Reshaping a nanobody against SpoVG

The target is the bacterial putative septation protein SpoVG: MEVTEVKVFPVQEDRLKAYVTITFDHCFVVRDLKVISGNNGLFVAMPSKKRKDGTYRDMAHPLNNETRQMIESKVLEEYQKEIQKKL

The starting binder is a nanobody: EVQLVESGGGLVQPGGSLTLSCAASGSSFSFFYMAWYRQAPGKKRELVAGILNANVTNYMDSVKGRFTISRDNAKNSVYLQMNSLRAEDTAVYYCAAVDLRSISGSKYWGQGTLVTVSS

Predicted starting complex, target first:
């Protein structure tokens, strides 16, 4: 399973930096990932839904750290290109 | 206000090595995207390498495998290790930063350091 496309939609907010859509193997899309400025730098949040108790549950997420790191790297590499365009 | 100061430029023979440093003044360095750009006479300024964090870097094709960008957030510094230097690497090298906490992405540029690769 490979990430075959990443689309980054930057926003002008404090913590939320971008919305992200990823495509796997040219045939499966996941929308509403986010690039977020956290306390320890940027990270990638999975699409999630707010529950009645106010907590969030991921609607799609990696099942192991290796996959999480691969997705995060691919997303942040593409986000880096958006930063570079502003220079 | 952030100021960027490059150092480490100089004259070096082809095949040689050089390390560029860029020190940032001010707070919040860990929230900066950092990059090295270069400009040769009569050419457009071009991205050499960028670093978002230790695991997210990119390089222009012609420097891949020869140049390494790194950062040390404790020292508010970014580095460019340049190996196997060629005449085509001759340029003024600029440090650049984007403040990722800024809503609009405040941008900063250094004054540049000259690298000359010549026999």
């Amino acid at each position: 399973m490979e990430v075959t496309e990443v689309k980054v939609f930057p926003v002008q907010e404090d913590r939320l930096k971008a919305y992200v859509t990823i495509t796997f193997d040219h045939c499966f899309v996941v929308r509403d990932l986010k690039v977020i400025s956290g306390n320890n730098g940027l990270f990638v949040a999975m699409p999630s839904k707010k529950r009645k108790d106010g907590t969030y549950r991921d609607m799609a997420h990696p099942l192991n750290n290796e996959t999480r790191q691969m997705i995060e790297s691919k997303v942040l590499e593409e986000y880096q290109k958006e930063i570079q365009k502003k220079l | 206000e952030v100021q960027l100061v490059e150092s480490g430029g100089g004259l070096v023979q082809p095949g040689g090595s050089l390390t560029l440093s860029c020190a940032a003044s001010g707070s919040s360095f860990s929230f900066f995207y950092m990059a090295w750009y270069r400009q040769a006479p009569g050419k457009k300024r071009e991205l050499v390498a960028g670093i978002l964090n230790a695991n997210v870097t990119n390089y222009m094709d012609s420097v891949k495998g020869r140049f390494t960008i790194s950062r040390d957030n404790a020292k508010n510094s970014v580095y460019l290790q340049m190996n196997s230097l060629r005449a085509e690497d001759t340029a003024v090298y600029y440090c650049a930063a984007v403040d990722l906490r800024s809503i609009s992405g405040s941008k900063y540029w250094g004054q540049g350091t000259l690298v000359t690769v010549s026999s």

The site combines a target helix, running past Leu76, Gln80, Ile83 and Gln84 toward Leu87, with strand residues Lys17 and Leu42 and nearby loops. The nanobody meets it with its CDR loops and part of its framework. Numbering is sequential along each chain, not an antibody scheme. All structures and binding outcomes here are computed, not measured.

The first candidate combines Y33F in CDR1 with A96M and A97V in CDR3. Its predicted interaction with the target suffers badly, and no reliable pose emerges. Phenylalanine lacks the hydroxyl with which Tyr33 can bond to target Gln84, and methionine may crowd target Leu87, where Ala96 fits.

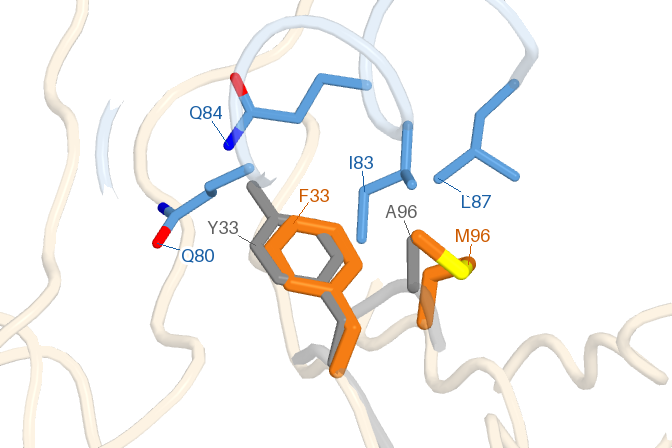
Y33F and A96M beside target Gln80, Ile83, Gln84 and Leu87, with old side chains gray, new ones orange and target residues blue. Throughout, dashed lines are the polar contacts of just the one model drawn; the text follows the consensus of the predictions, so the two can differ.

With V56I in CDR2 and R101D and I103M in CDR3, the complex is predicted to bind far less tightly than the starting design. Val56 originally rests on target Leu76 and Glu77, and Ile103 on target Gln12. The new contacts are uncertain, though Asp101 might be repelled by target Asp14.

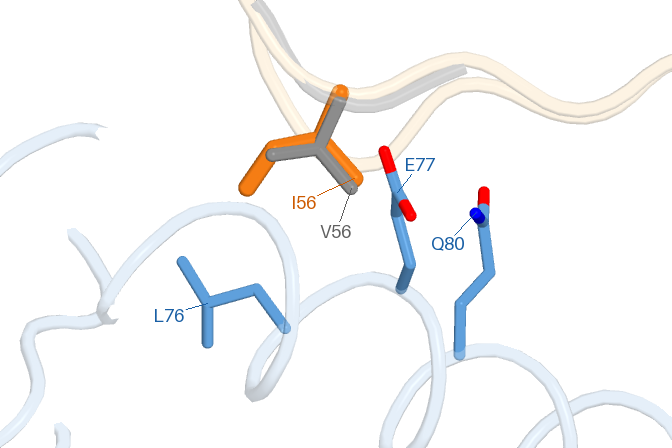
V56I, overlaid on the earlier pose, near target Leu76, Glu77 and Gln80.

If Y33H, I103Q and K107W are applied, predicted binding drops sharply. Tyr33 normally covers the target helix, while Lys107 in CDR3 bonds to the backbone of target Lys86. Both roles may be disrupted, but there is no dependable pose to check.

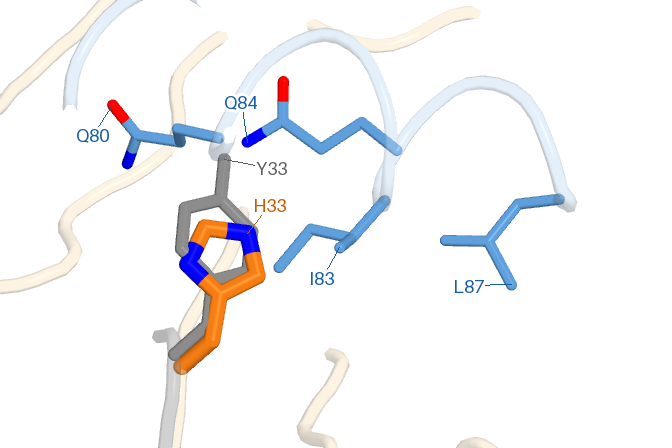
Y33H beside target Gln80, Ile83, Gln84 and Leu87.

Pairing A96F with I103F greatly weakens the modelled interaction and leaves the pose unresolved. The rings may be too bulky for the places that alanine and isoleucine occupy against target Leu87 and Gln12.

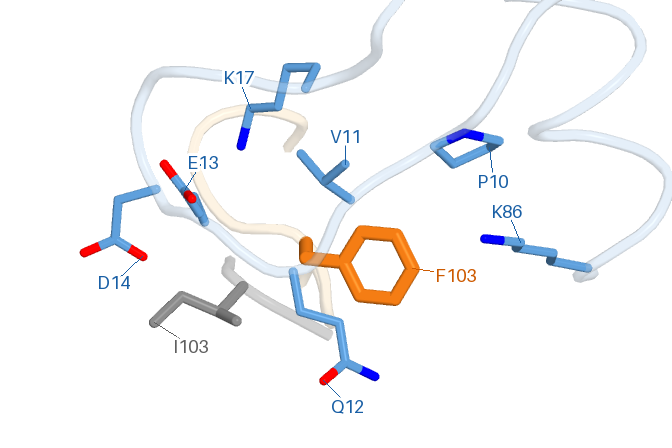
I103F near target Gln12, Glu13, Asp14 and Lys17.

The CDR2 candidate N53F with N58H is expected to bind much less tightly than the start. Asn53 only grazes target Leu76, whereas Asn58 hydrogen-bonds to target Gln84. With no trustworthy new structure, the cause remains open.

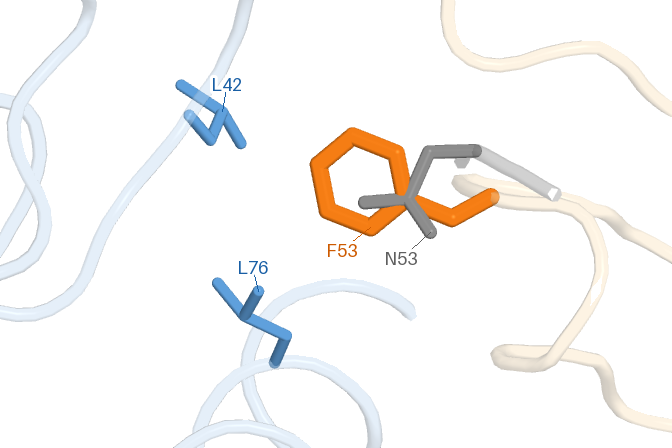
N53F near target Leu42 and Leu76.

Applying Y33V, G50S and I103K lowers predicted binding. The placement is uncertain, but valine can neither span the helix like tyrosine nor replace its bond to target Gln84. Ser50 also adds a side chain in CDR2 near target Gln80.

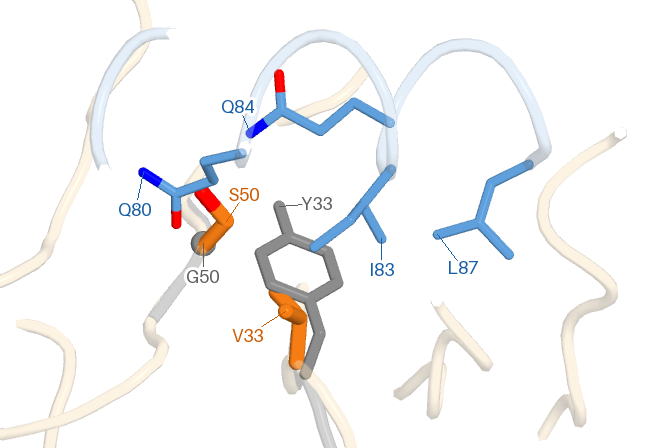
Y33V and G50S, overlaid on the earlier pose, near target Gln80, Ile83, Gln84 and Leu87.

With L52Y, I103Q and S104G, the computed interaction suffers heavily, and no clear pose forms. Leu52 in CDR2 normally nestles against target Leu42 and Leu76, a hydrophobic patch that may not accommodate tyrosine.

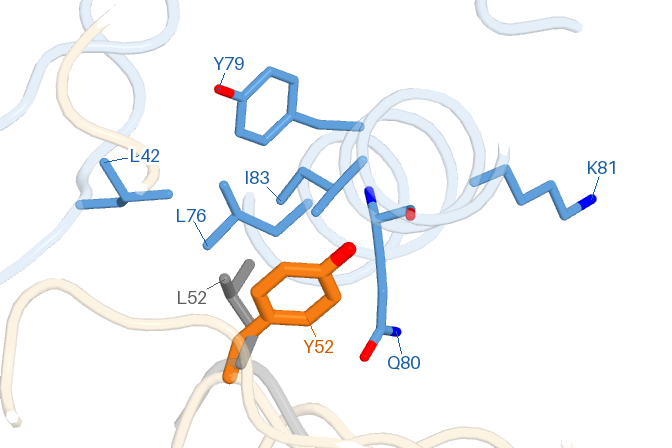
L52Y, overlaid on the earlier pose, near target Leu42, Leu76 and Tyr79.

The candidate carrying G50R, L52R and V98T is predicted to bind far more weakly than the start. It cannot be placed reliably. Arg52 would bring charge to that same patch, and Thr98 would add polarity where the CDR3 valine meets target Ile83 and Leu87.

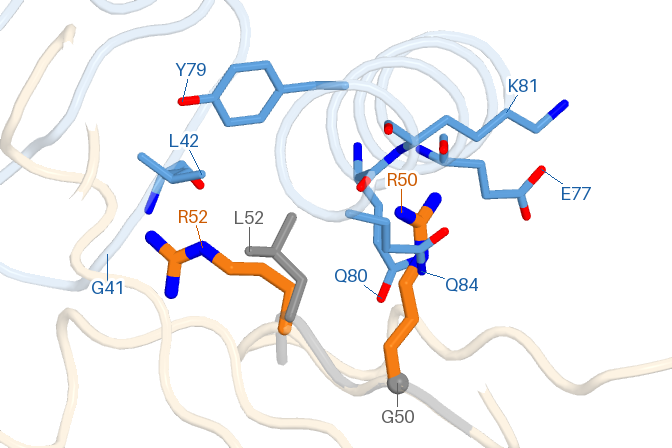
L52R and G50R, overlaid on the earlier pose, near target Leu42, Glu77 and Gln80.

If T57L, N58S and I103H are applied, predicted binding stays about flat. Leu57 skims target Gln80 as threonine does, Ser58 keeps the bond to target Gln84, and His103 lies against target Glu13 instead of Gln12. Contacts are preserved or traded, and the starting sequence remains the best design so far.

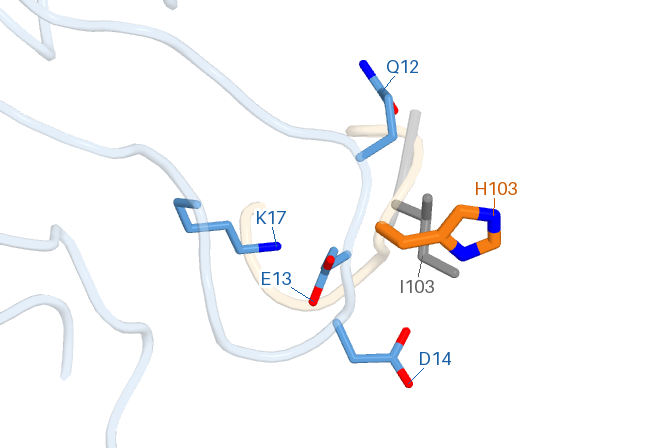
I103H beside target Gln12, Glu13, Asp14 and Lys17.

With S30R, I103R and K107G, the predicted interaction benefits, and all three are carried forward. In CDR1, Arg30 bonds to the backbone of target Asn39, where serine has no steady contact. Arg103 rests on target Glu13, and its charge plausibly suits this acidic loop. Gly107 gives up the bond to target Lys86, against which binder Val98 now packs, and binder Asn58 loses its bond to target Gln84.

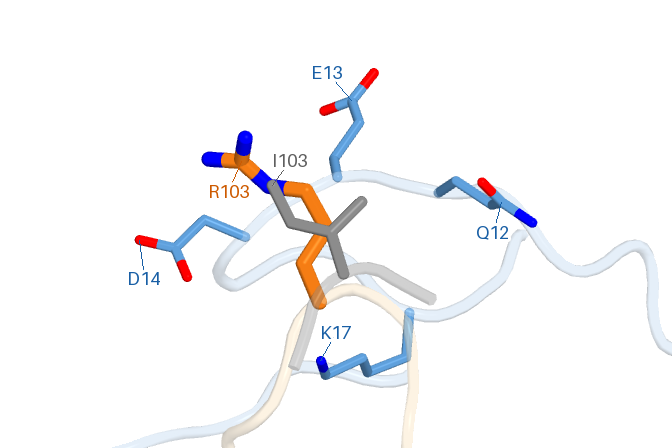
I103R beside target Gln12, Glu13, Asp14 and Lys17.

Adding F31N and R101G gives a complex predicted to bind more tightly than the best design so far, and both are kept. Phe31 leans on target Asn39, whereas Asn31 bonds to the backbone of target Gly41. Binder Arg30 loses its bond, but the backbone of binder Leu100 gains one to target Ser37, perhaps because the neighboring glycine lets CDR3 adjust.

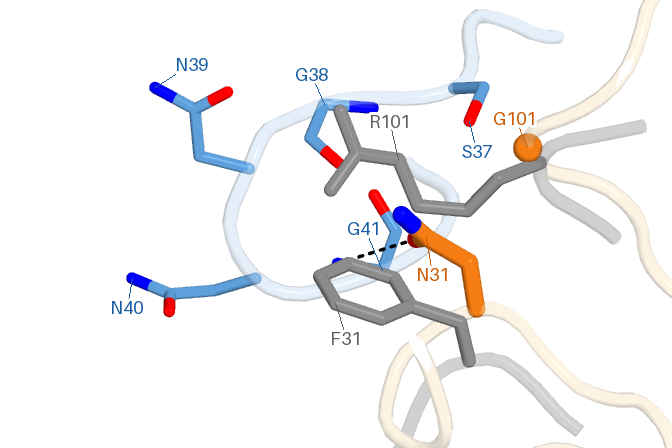
F31N and R101G along target Ser37 to Gly41.

If R30L, G50L and N58T are introduced, expected binding falls steeply and the pose becomes unreliable. All three original residues touch the target only lightly, so lost contacts explain little. Leu50 may lack room beside target Gln80.

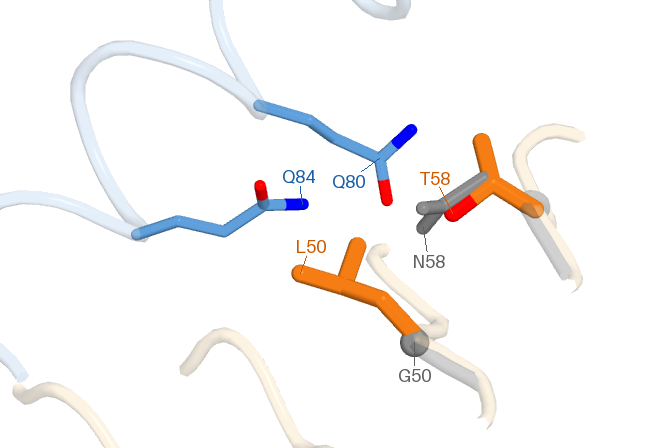
N58T and G50L, overlaid on the earlier pose, near target Gln80 and Gln84.

Under L52D, R103K and G107V, the modelled interaction suffers greatly. Asp52 bonds to target Gln80 but leaves target Leu76, and Lys103 lacks the bond that arginine now makes to the backbone of target Gln12. Val107 gains packing against target Lys86 and Leu87. The cost of placing a carboxylate against target Leu42 may outweigh such gains.

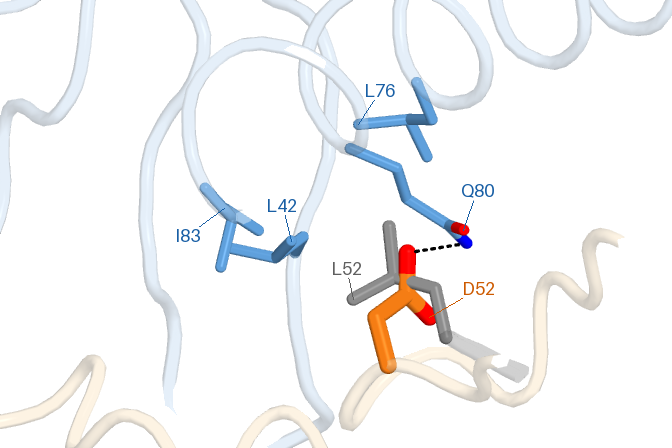
L52D beside target Leu42, Leu76, Gln80 and Ile83.

The Y33F, L100P and G107Y candidate is predicted to bind far less tightly than the best design so far, with no convincing pose. Leu100 lies against target Leu42 and Ile83 while its backbone bonds to target Lys17 and Ser37. Proline, rigid and lacking an amide hydrogen, could disrupt this, and the Tyr33 hydroxyl is lost too.

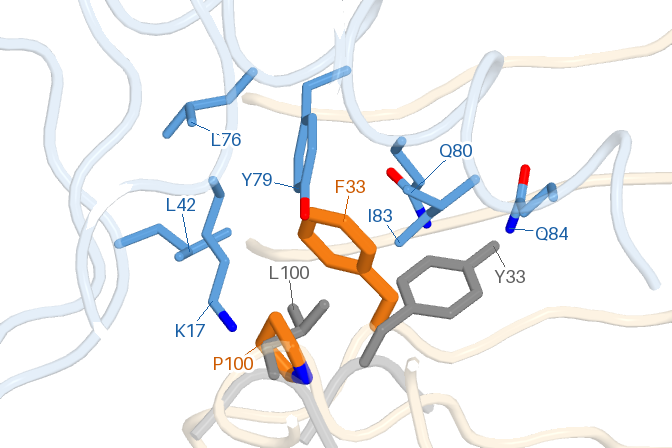
Y33F and L100P near target Lys17, Leu42, Ile83 and Gln84.

Applying N31I, N58S and G105L raises predicted binding, and all three are retained. Ile31 trades a hydrogen bond for packing against target Asn40 and Gly41, while Ser58 stays peripheral. In CDR3, Leu105 reaches target Lys17 and Lys86, whose long carbon chains may suit it, where glycine offers little contact. Binder Arg103 also gains a salt bridge to target Asp14.

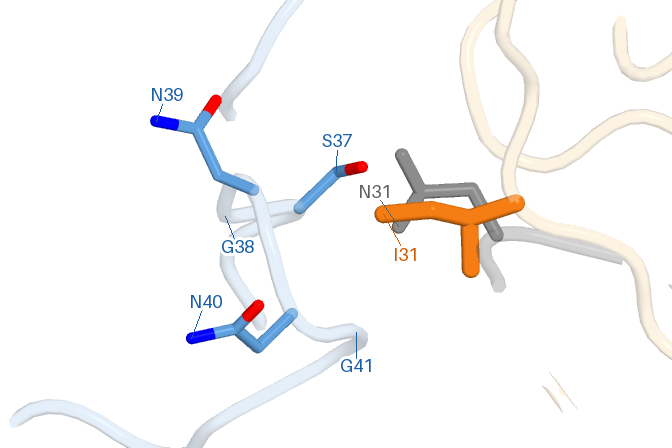
N31I along target Ser37 to Gly41.

With L52V, N55T and G107M, the computed interaction suffers severely. The binder shifts, none of the new residues holds a steady contact, and Arg103 loses its bonds to target Gln12 and Asp14. Valine may be too short to bridge target Leu42, Leu76 and Ile83 as Leu52 does.

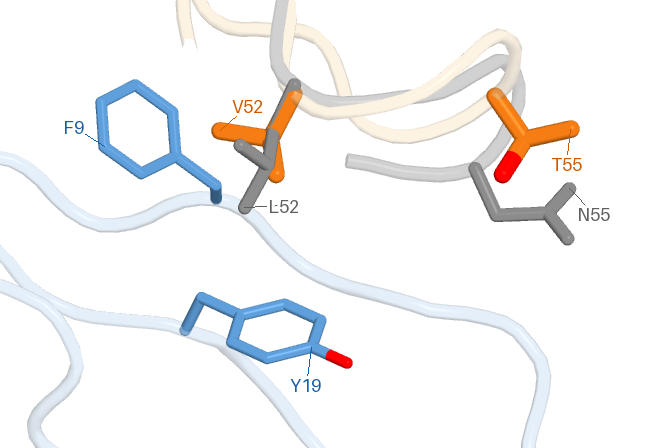
L52V and N55T, with the old binder overlaid on the new pose and target Phe9 and Tyr19 drawn.

The best design overall, predicted to bind far better than the start, carries S30R, F31I, N58S, R101G, I103R, G105L and K107G: EVQLVESGGGLVQPGGSLTLSCAASGSSFRIFYMAWYRQAPGKKRELVAGILNANVTSYMDSVKGRFTISRDNAKNSVYLQMNSLRAEDTAVYYCAAVDLGSRSLSGYWGQGTLVTVSS

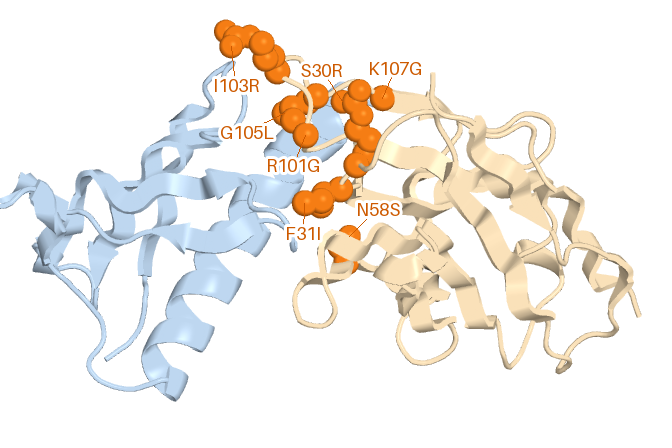
The final complex, with the target pale blue, the binder pale orange and side chains changed from the start as orange spheres.

The predictions favor a binder that keeps a largely hydrophobic core. Tyr33 covers the target helix and bonds to its Gln84, Leu52 and Leu100 share target Leu42 and Ile83, and Val56 meets target Leu76. Ala96, Val98 and framework Tyr37 and Trp109 surround target Leu87. Around that core, the favored binder has Arg103 at the target's acidic loop, aliphatic side chains at 31 and 105, and a CDR3 backbone free to bond to target Lys17 and Ser37.

The predictions disfavor candidates that replace binder Tyr33 or Leu52, enlarge Gly50, Ala96 or Gly107, or put proline at 100. Because every substitution comes in a group, these preferences are inferences, and no single change can take the credit or the blame.